# A nanobody against a bacterial histidine kinase

The nanobody in this study covered a polar surface of a bacterial histidine kinase, where loops bearing acidic and basic side chains adjoin a helical face. All structures were modelled, and the effects on binding are estimates that have not been tested by experiment.

Target sequence: MVQNHAIRLLVEDPSVLASLQFSLSIEGFDVVDHGLAALIIDEQYRGDGAQALEDLRAQGNCAPVVFLATHPNRRLRNRLAISRAILVEKPLMGDEIGRALGDFHNPIKAA

Starting nanobody: EVQLVESGGGVVQPGGSLRLSCVASRITVSNVAMAWYRQTPGNQRDWLATISRNGRTYYADSVKGRFTVSRDNAKNTVYLQMNSLRPEDTALYYCRDHRNNYWGQGTLVTVSS

In silico complex, binder last:
Amino acid sequence: MVQNHAIRLLVEDPSVLASLQFSLSIEGFDVVDHGLAALIIDEQYRGDGAQALEDLRAQGNCAPVVFLATHPNRRLRNRLAISRAILVEKPLMGDEIGRALGDFHNPIKAA
Amino acid sequence: EVQLVESGGGVVQPGGSLRLSCVASRITVSNVAMAWYRQTPGNQRDWLATISRNGRTYYADSVKGRFTVSRDNAKNTVYLQMNSLRPEDTALYYCRDHRNNYWGQGTLVTVSS
């Protein structure tokens, strides 16, 4: 398995978690529990996903991050930009996750 | 500025209980996510528990079932009830205001025979 396809899911809601695991496996990503991986973080993770992301960055984790939120306000958008995370708004439409993850593997295609 | 004061730490035998308090000023604890962390020497601060604005609670696996976070809005205070304490729970415990990124000074918990 190529490690650059590894994804850790930091998501509390079991139905969101299950849906992501299924979608990512179809796209050829390997969902892992630990190790070097890009991260998908939900805003409700640990009750404050944005803070969990900021803590990871402060600890030196530089992994690519896709952050999932519903109706993100300006403060959240700014925090995510500072933390270098790609925001994807819920409800998820089409292949938004796959496209966001594609930016990690081919930066010259980033929109 | 936001001020957070932890108290309730002390020395306790394994299996014992302690309740930590975090009294806040210049914020309303029900308007922000409030969290507990702990730190042992040479290590990063570890997240333990969060109480969100709507009162939902979240726990690290290492403390789930033993620790309970709660708050008393009238006293502007957040609590951490710690039961079934183990020697590995020995640490400096901090509360944190996630919105303003302020920490308390910490309160020391020692679990030893």

Numbering runs sequentially along each chain rather than by an antibody scheme, and all mutations were in the nanobody.

At the outset, nanobody Trp47, Thr50 and Tyr58 met the target loop around Arg46, while CDR3 reached target Asp48, Gln51, Asp55 and Arg75. Each design was compared with the parent sequence, meaning the best one found up to that point.

## Arg99Pro

Arg99Pro, in CDR3, gave a poorer predicted binder. The arginine had placed its positive charge near target Arg75 while hydrogen-bonding to it through the backbone. Proline removed the like-charge pairing and kept the bond, but nanobody Tyr58 lost its hydrogen bond to target Gln44. The rigid ring may have shifted the fit. The starting sequence remained the parent.

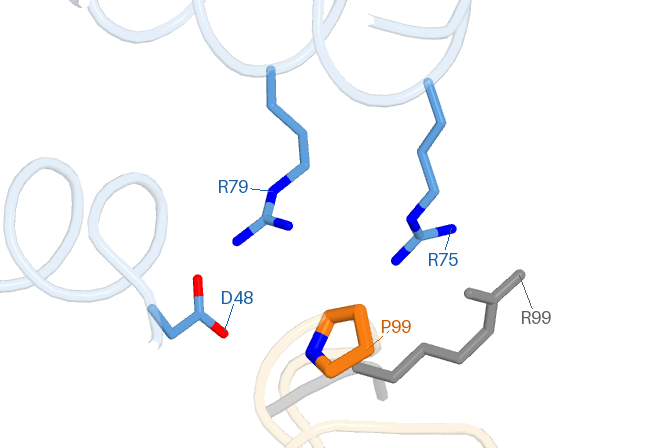
Arg99Pro with target Asp48, Arg75 and Arg79, showing the old side chain in gray, the new one in orange and target residues in blue. In every panel, a dashed line is a polar contact in that particular model; a bond that most other predictions lack is treated as absent in the text.

## Ala33Pro/Arg99Ser

This pair was predicted to boost binding and became the parent sequence. In CDR1, proline grazed target Asp48 much as alanine had. Serine kept the backbone bond to target Arg75 and plausibly relieved the repulsion without stiffening CDR3, although neither mutation was examined alone.

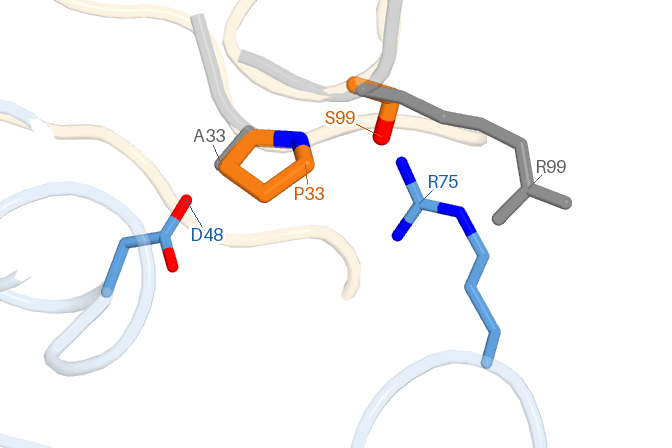
Arg99Ser and Ala33Pro with target Asp48 and Arg75.

## Ser99Gly

With Ser99Gly the modelled interaction got stronger again, and the mutation was carried forward. Glycine gave up the backbone hydrogen bond and only brushed target Arg75, so the contacts do not explain the gain. Its conformational freedom may have helped CDR3 settle.

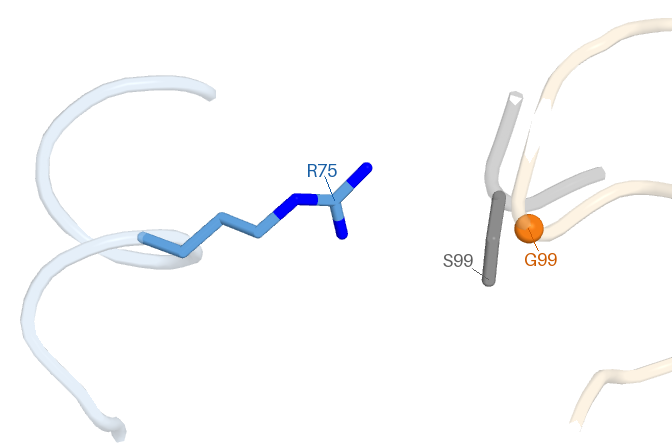
Ser99Gly with target Arg75.

## Arg96Tyr

Arg96Tyr, also in CDR3, was predicted to be severely damaging and was discarded. Arginine had lain against target Gln51 and formed a salt bridge with Asp55, and the variant could not be placed reliably on the target. A neutral aromatic ring cannot supply that charge pairing, which probably anchored the nanobody to the helix.

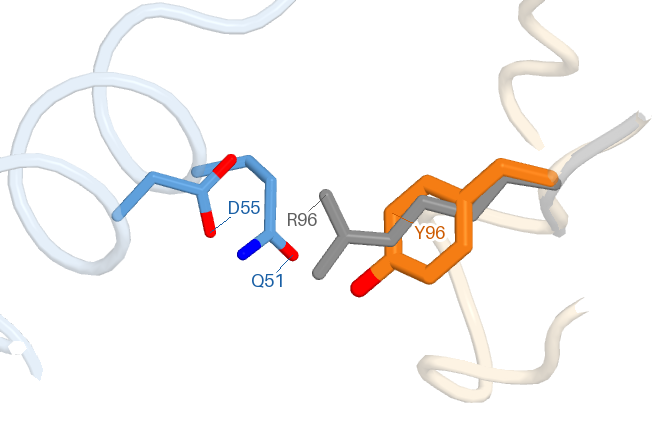
Arg96Tyr laid onto the parent's pose, with target Gln51 and Asp55.

## Pro33Gly/Tyr58Arg

This design was predicted to bind far worse, and the parent stood. In CDR2, Tyr58 had rested on target Glu12, Arg46 and Gly47, but the variant had no dependable binding geometry. Arginine would replace a flat ring with a positive charge near target Arg46, while glycine could loosen CDR1. Either might have contributed.

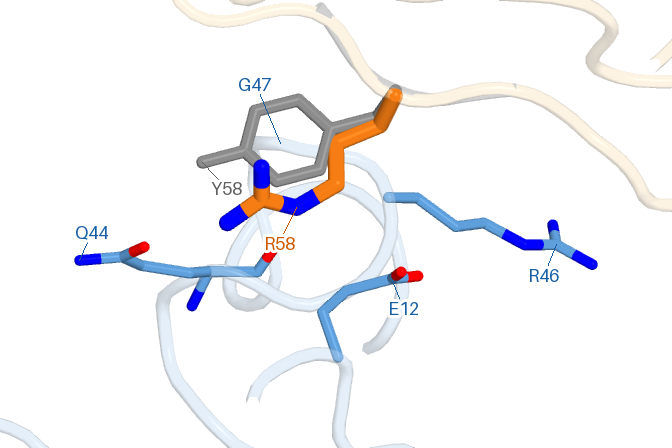
Tyr58Arg laid onto the parent's pose, with target Glu12, Gln44, Arg46 and Gly47.

## Tyr58Ser/Gly99Gln

Tyr58Ser/Gly99Gln was predicted to diminish binding sharply and was dropped. Serine scarcely reached target Glu12, Arg46 and Gly47, which the tyrosine ring had covered. Glutamine gained packing against target Arg75, but any benefit there evidently failed to rescue the pair.

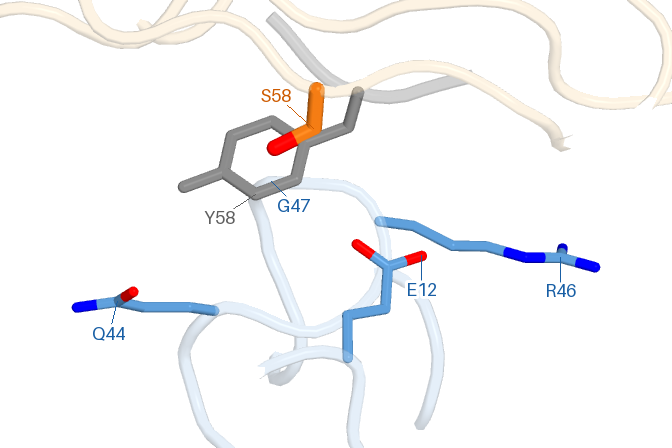
Tyr58Ser with target Glu12, Gln44, Arg46 and Gly47.

## Pro33Asn/Tyr58Glu

The modelled interaction became much weaker with Pro33Asn/Tyr58Glu, which was not kept. Asparagine added a hydrogen bond to target Asp48. Glutamate still lay against target Arg46, but it lost the packing on Gly47 and brought negative charge close to Glu12. With both charges present, this patch may suit a neutral ring better than either kind of ion.

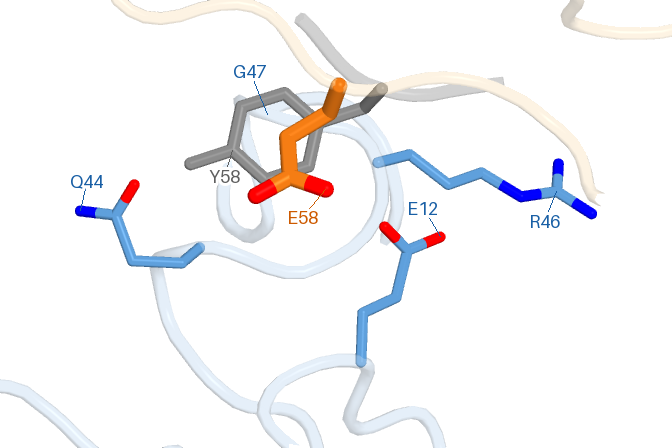
Tyr58Glu with target Glu12, Gln44, Arg46 and Gly47.

## Pro33Gly/Tyr58Ser

This combination was a far poorer predicted binder and left the parent unchanged. Its placement was uncertain, so no new contacts could be assigned. It removed both the proline beside target Asp48 and the ring over Arg46 and Gly47, presumably leaving too little surface to fit the target loop.

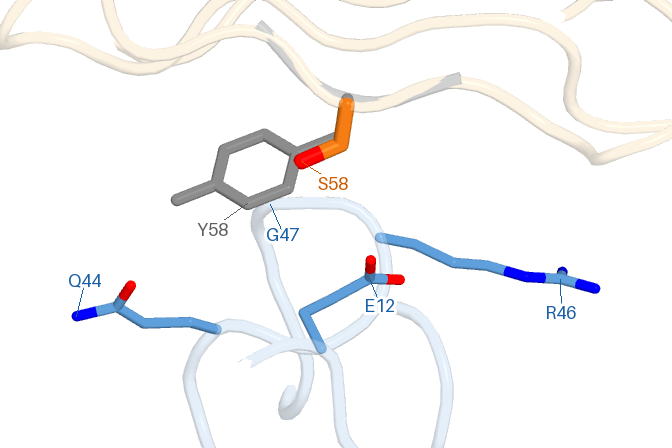
Tyr58Ser laid onto the parent's pose, with target Glu12, Gln44, Arg46 and Gly47.

## Pro33Met/Arg96Ser/His98Gln

Together these mutations were predicted to be highly damaging, and none was retained. In CDR3, His98 had hydrogen-bonded to target Asp48 and packed against both it and Gln51. The variant yielded no trustworthy complex. Serine could not replace the salt bridge to target Asp55, but the loss of the histidine ring or the longer side chain at 33 may also have mattered.

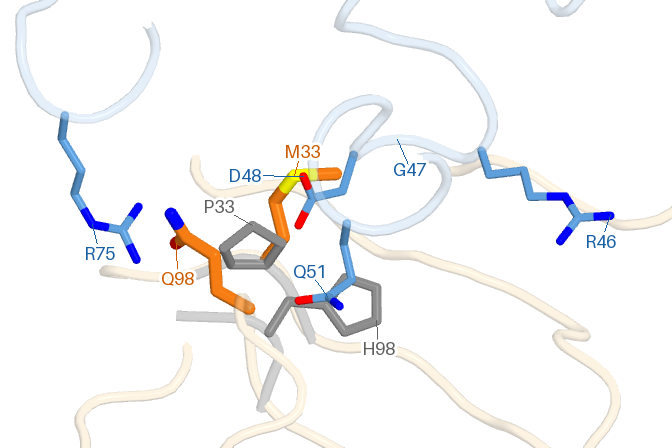
His98Gln and Pro33Met laid onto the parent's pose, with target Arg46, Gly47, Asp48, Gln51 and Arg75.

## Pro33Glu

Pro33Glu alone was predicted to bind much worse and was rejected. Proline had touched target Asp48 only lightly, yet its replacement left the model without a convincing arrangement. A carboxylate beside that aspartate would be expected to repel it, suggesting that even a marginal position can restrict the choice of side chain.

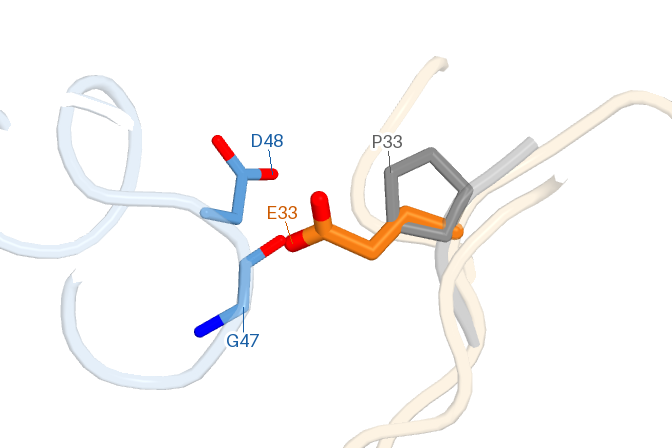
Pro33Glu laid onto the parent's pose, with target Gly47 and Asp48.

## Pro33Ala/Thr50Leu/His98Tyr

This design made the modelled interaction far weaker and was set aside. In CDR2, Thr50 had hydrogen-bonded to the backbone of target Arg46 and rested on Gly47. No reliable geometry emerged for the variant. Leucine lacks the hydroxyl, and tyrosine may be too large for the histidine's place beside target Asp48. Alanine at 33 had been accommodated in the starting design, making it the least likely cause.

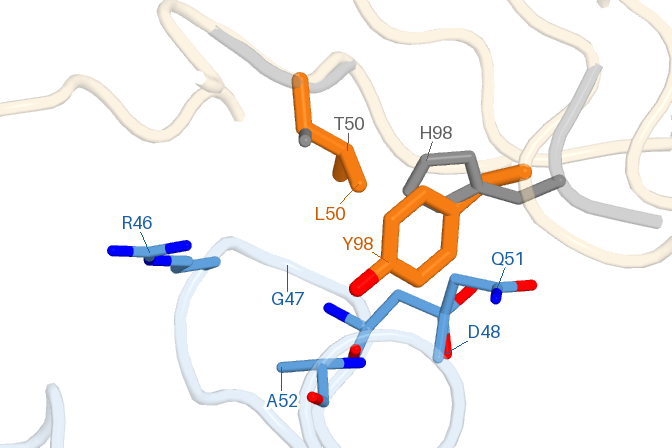
His98Tyr and Thr50Leu laid onto the parent's pose, with target Arg46, Gly47, Asp48, Gln51 and Ala52.

## Arg56Lys

Arg56Lys, in CDR2, was predicted to be tolerated, with essentially no change in binding, so the parent kept its arginine. That residue had hydrogen-bonded to target Gln44, whereas lysine made no persistent contact. The bond therefore seemed to contribute little.

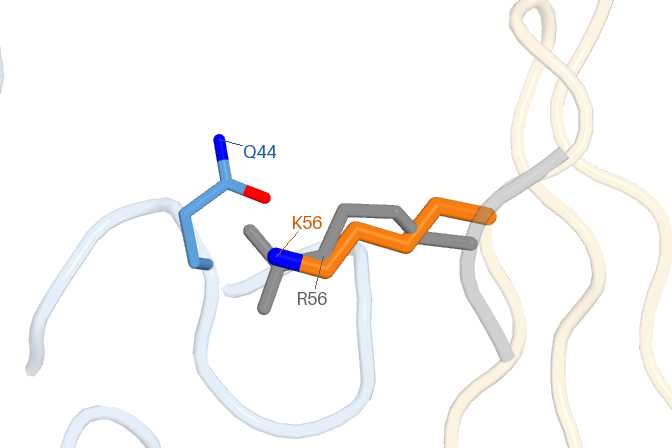
Arg56Lys with target Gln44.

## Thr50Tyr

Thr50Tyr produced a much poorer predicted binder and was not adopted. Threonine's close approach to target Arg46 and Gly47 gave way to an uncertain complex. Tyrosine also has a hydroxyl, but carries it at the far end of a ring that probably could not fit so near the target backbone.

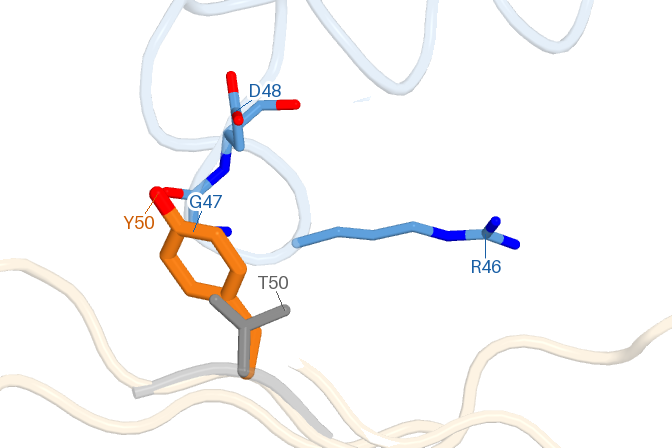
Thr50Tyr laid onto the parent's pose, with target Arg46, Gly47 and Asp48.

## Thr50His

Thr50His was likewise predicted to diminish binding greatly, and threonine stayed. Again the nanobody could not be positioned with confidence. Histidine can donate a hydrogen bond, so the result suggests that the site beside target Arg46 and Gly47 demanded small size as well as polarity.

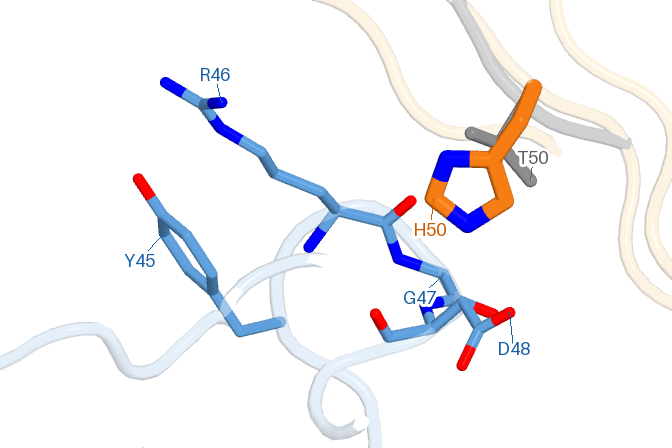
Thr50His laid onto the parent's pose, with target Tyr45, Arg46, Gly47 and Asp48.

## Arg56Gly/Arg96Leu

The pair was predicted to bind far worse and was abandoned. It removed the side chains bonded to target Gln44 and Asp55, and no credible complex resulted. Since the Gln44 bond had appeared dispensable, loss of the salt bridge was the likelier cause, though glycine could also have disturbed CDR2.

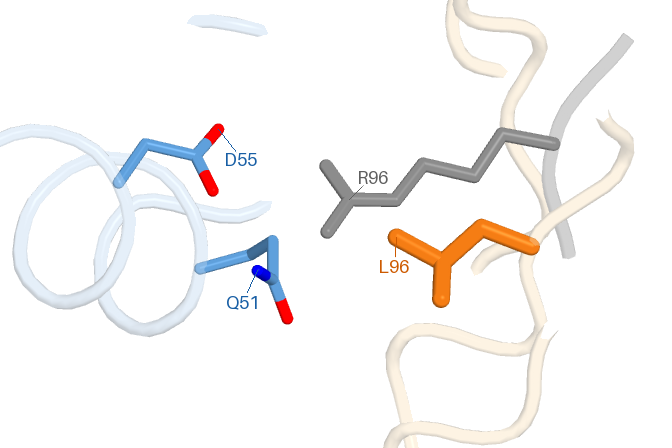
Arg96Leu with target Gln51 and Asp55.

## Asn31Ser/Val32Ala/Thr57Leu

These mutations, two in CDR1 and one in CDR2, were predicted to be advantageous and formed the new parent sequence. None of the positions made lasting contact with the target before or after, but neighbouring Pro33 now packed properly against target Asp48. The effect was probably indirect, through loop shape, and could not be assigned to any one mutation.

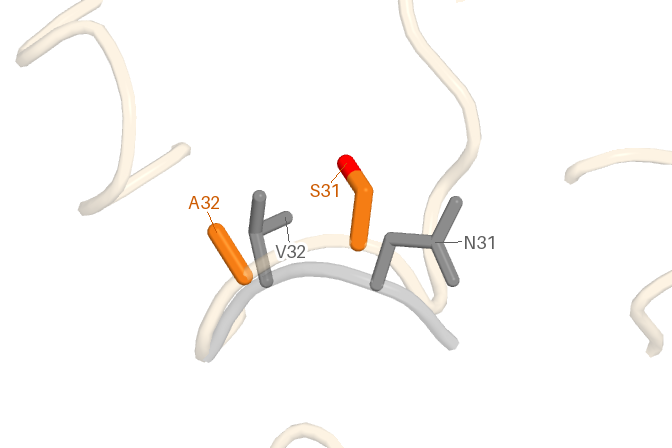
Asn31Ser and Val32Ala, with no target residue near enough to be drawn.

## Arg56Pro/Tyr58Ile

Arg56Pro/Tyr58Ile gave a far weaker modelled interaction and was not carried forward. In this parent, both original residues hydrogen-bonded to target Gln44, and both bonds disappeared. Proline made no stable contact, while isoleucine lay against target Glu12 and Arg46 but no longer Gly47. A branched chain may cover this loop less well than a ring, and proline may have strained CDR2.

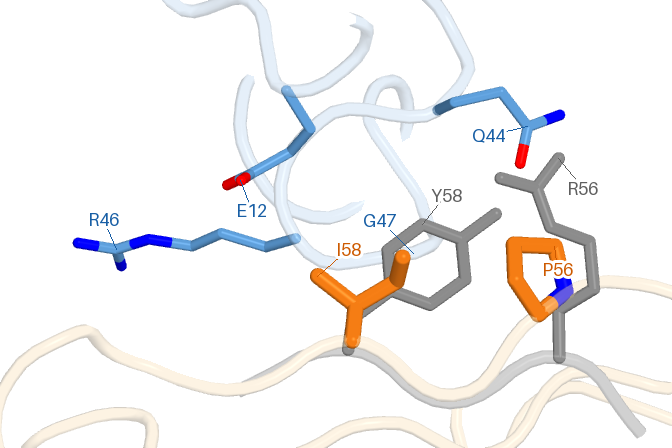
Tyr58Ile and Arg56Pro with target Glu12, Gln44, Arg46 and Gly47.

## Tyr58Phe/Arg96Lys/Asn101Gln

This design was a poorer predicted binder, so the parent stood. Phenylalanine packed against target Glu12, Arg46 and Gly47 but lacked the hydroxyl for bonding to Gln44. Lysine made only glancing contact with target Gln51 and Asp55, without the salt bridge, and nanobody Thr50 lost its packing on target Gly47.

In return, Gln101 in CDR3 hydrogen-bonded to target Gln51, which asparagine had only grazed, and framework Tyr37 gained packing and a hydrogen bond with target Asp55. These gains apparently fell short of the losses.

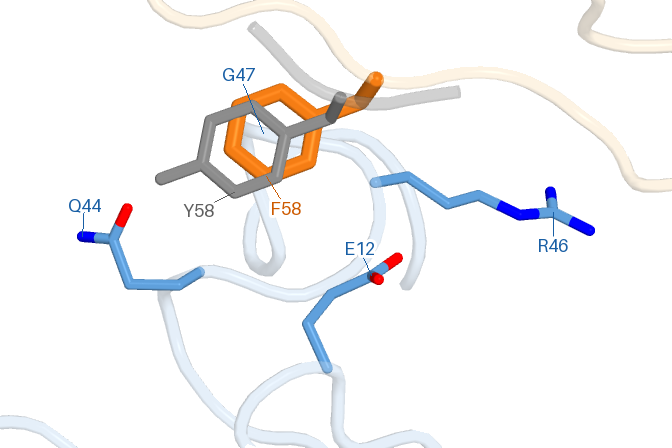
Tyr58Phe with target Glu12, Gln44, Arg46 and Gly47.

## What the target wants from a binder

The best design carried Asn31Ser/Val32Ala/Ala33Pro/Thr57Leu/Arg99Gly. It was predicted to bind far better than the starting nanobody, with moderate confidence in the modelled interface.

Final nanobody: EVQLVESGGGVVQPGGSLRLSCVASRITVSSAPMAWYRQTPGNQRDWLATISRNGRLYYADSVKGRFTVSRDNAKNTVYLQMNSLRPEDTALYYCRDHGNNYWGQGTLVTVSS

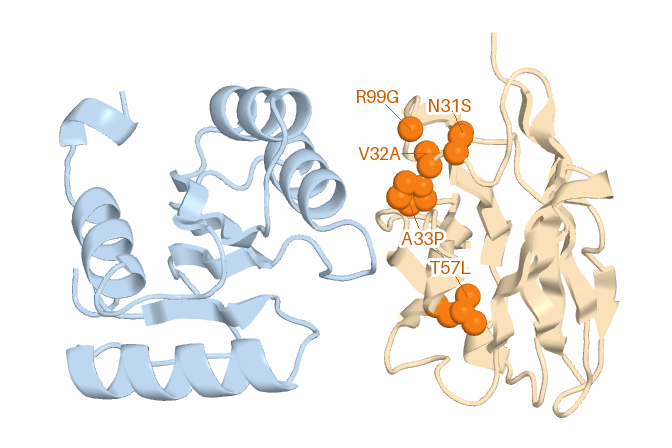
The final complex, with the target in pale blue, the nanobody in pale orange and the side chains that differ from the start as orange spheres.

On the target helix, the predictions favor nanobody Arg96 paired with Asp55 and lying across Gln51, with framework Gln44 resting on target Gln59. On the target loop, they favor the small hydroxyl-bearing Thr50 against the backbone of Arg46 and Gly47, supported by Trp47 and the neutral ring of Tyr58. Target Asp48 was best met by His98 and a compact Pro33. The evidence for Tyr58 and His98 is less direct, because neither was changed alone.

Near target Arg75, the predictions favor glycine at 99, while position 56 accepted lysine as well as arginine. They argue against bulky rings at 50, a negative charge at 33, arginine or proline at 99, and giving up either the salt bridge at 96 or the ring at 58. The predicted gains came from adjusting the margins of the interface while leaving these anchors in place.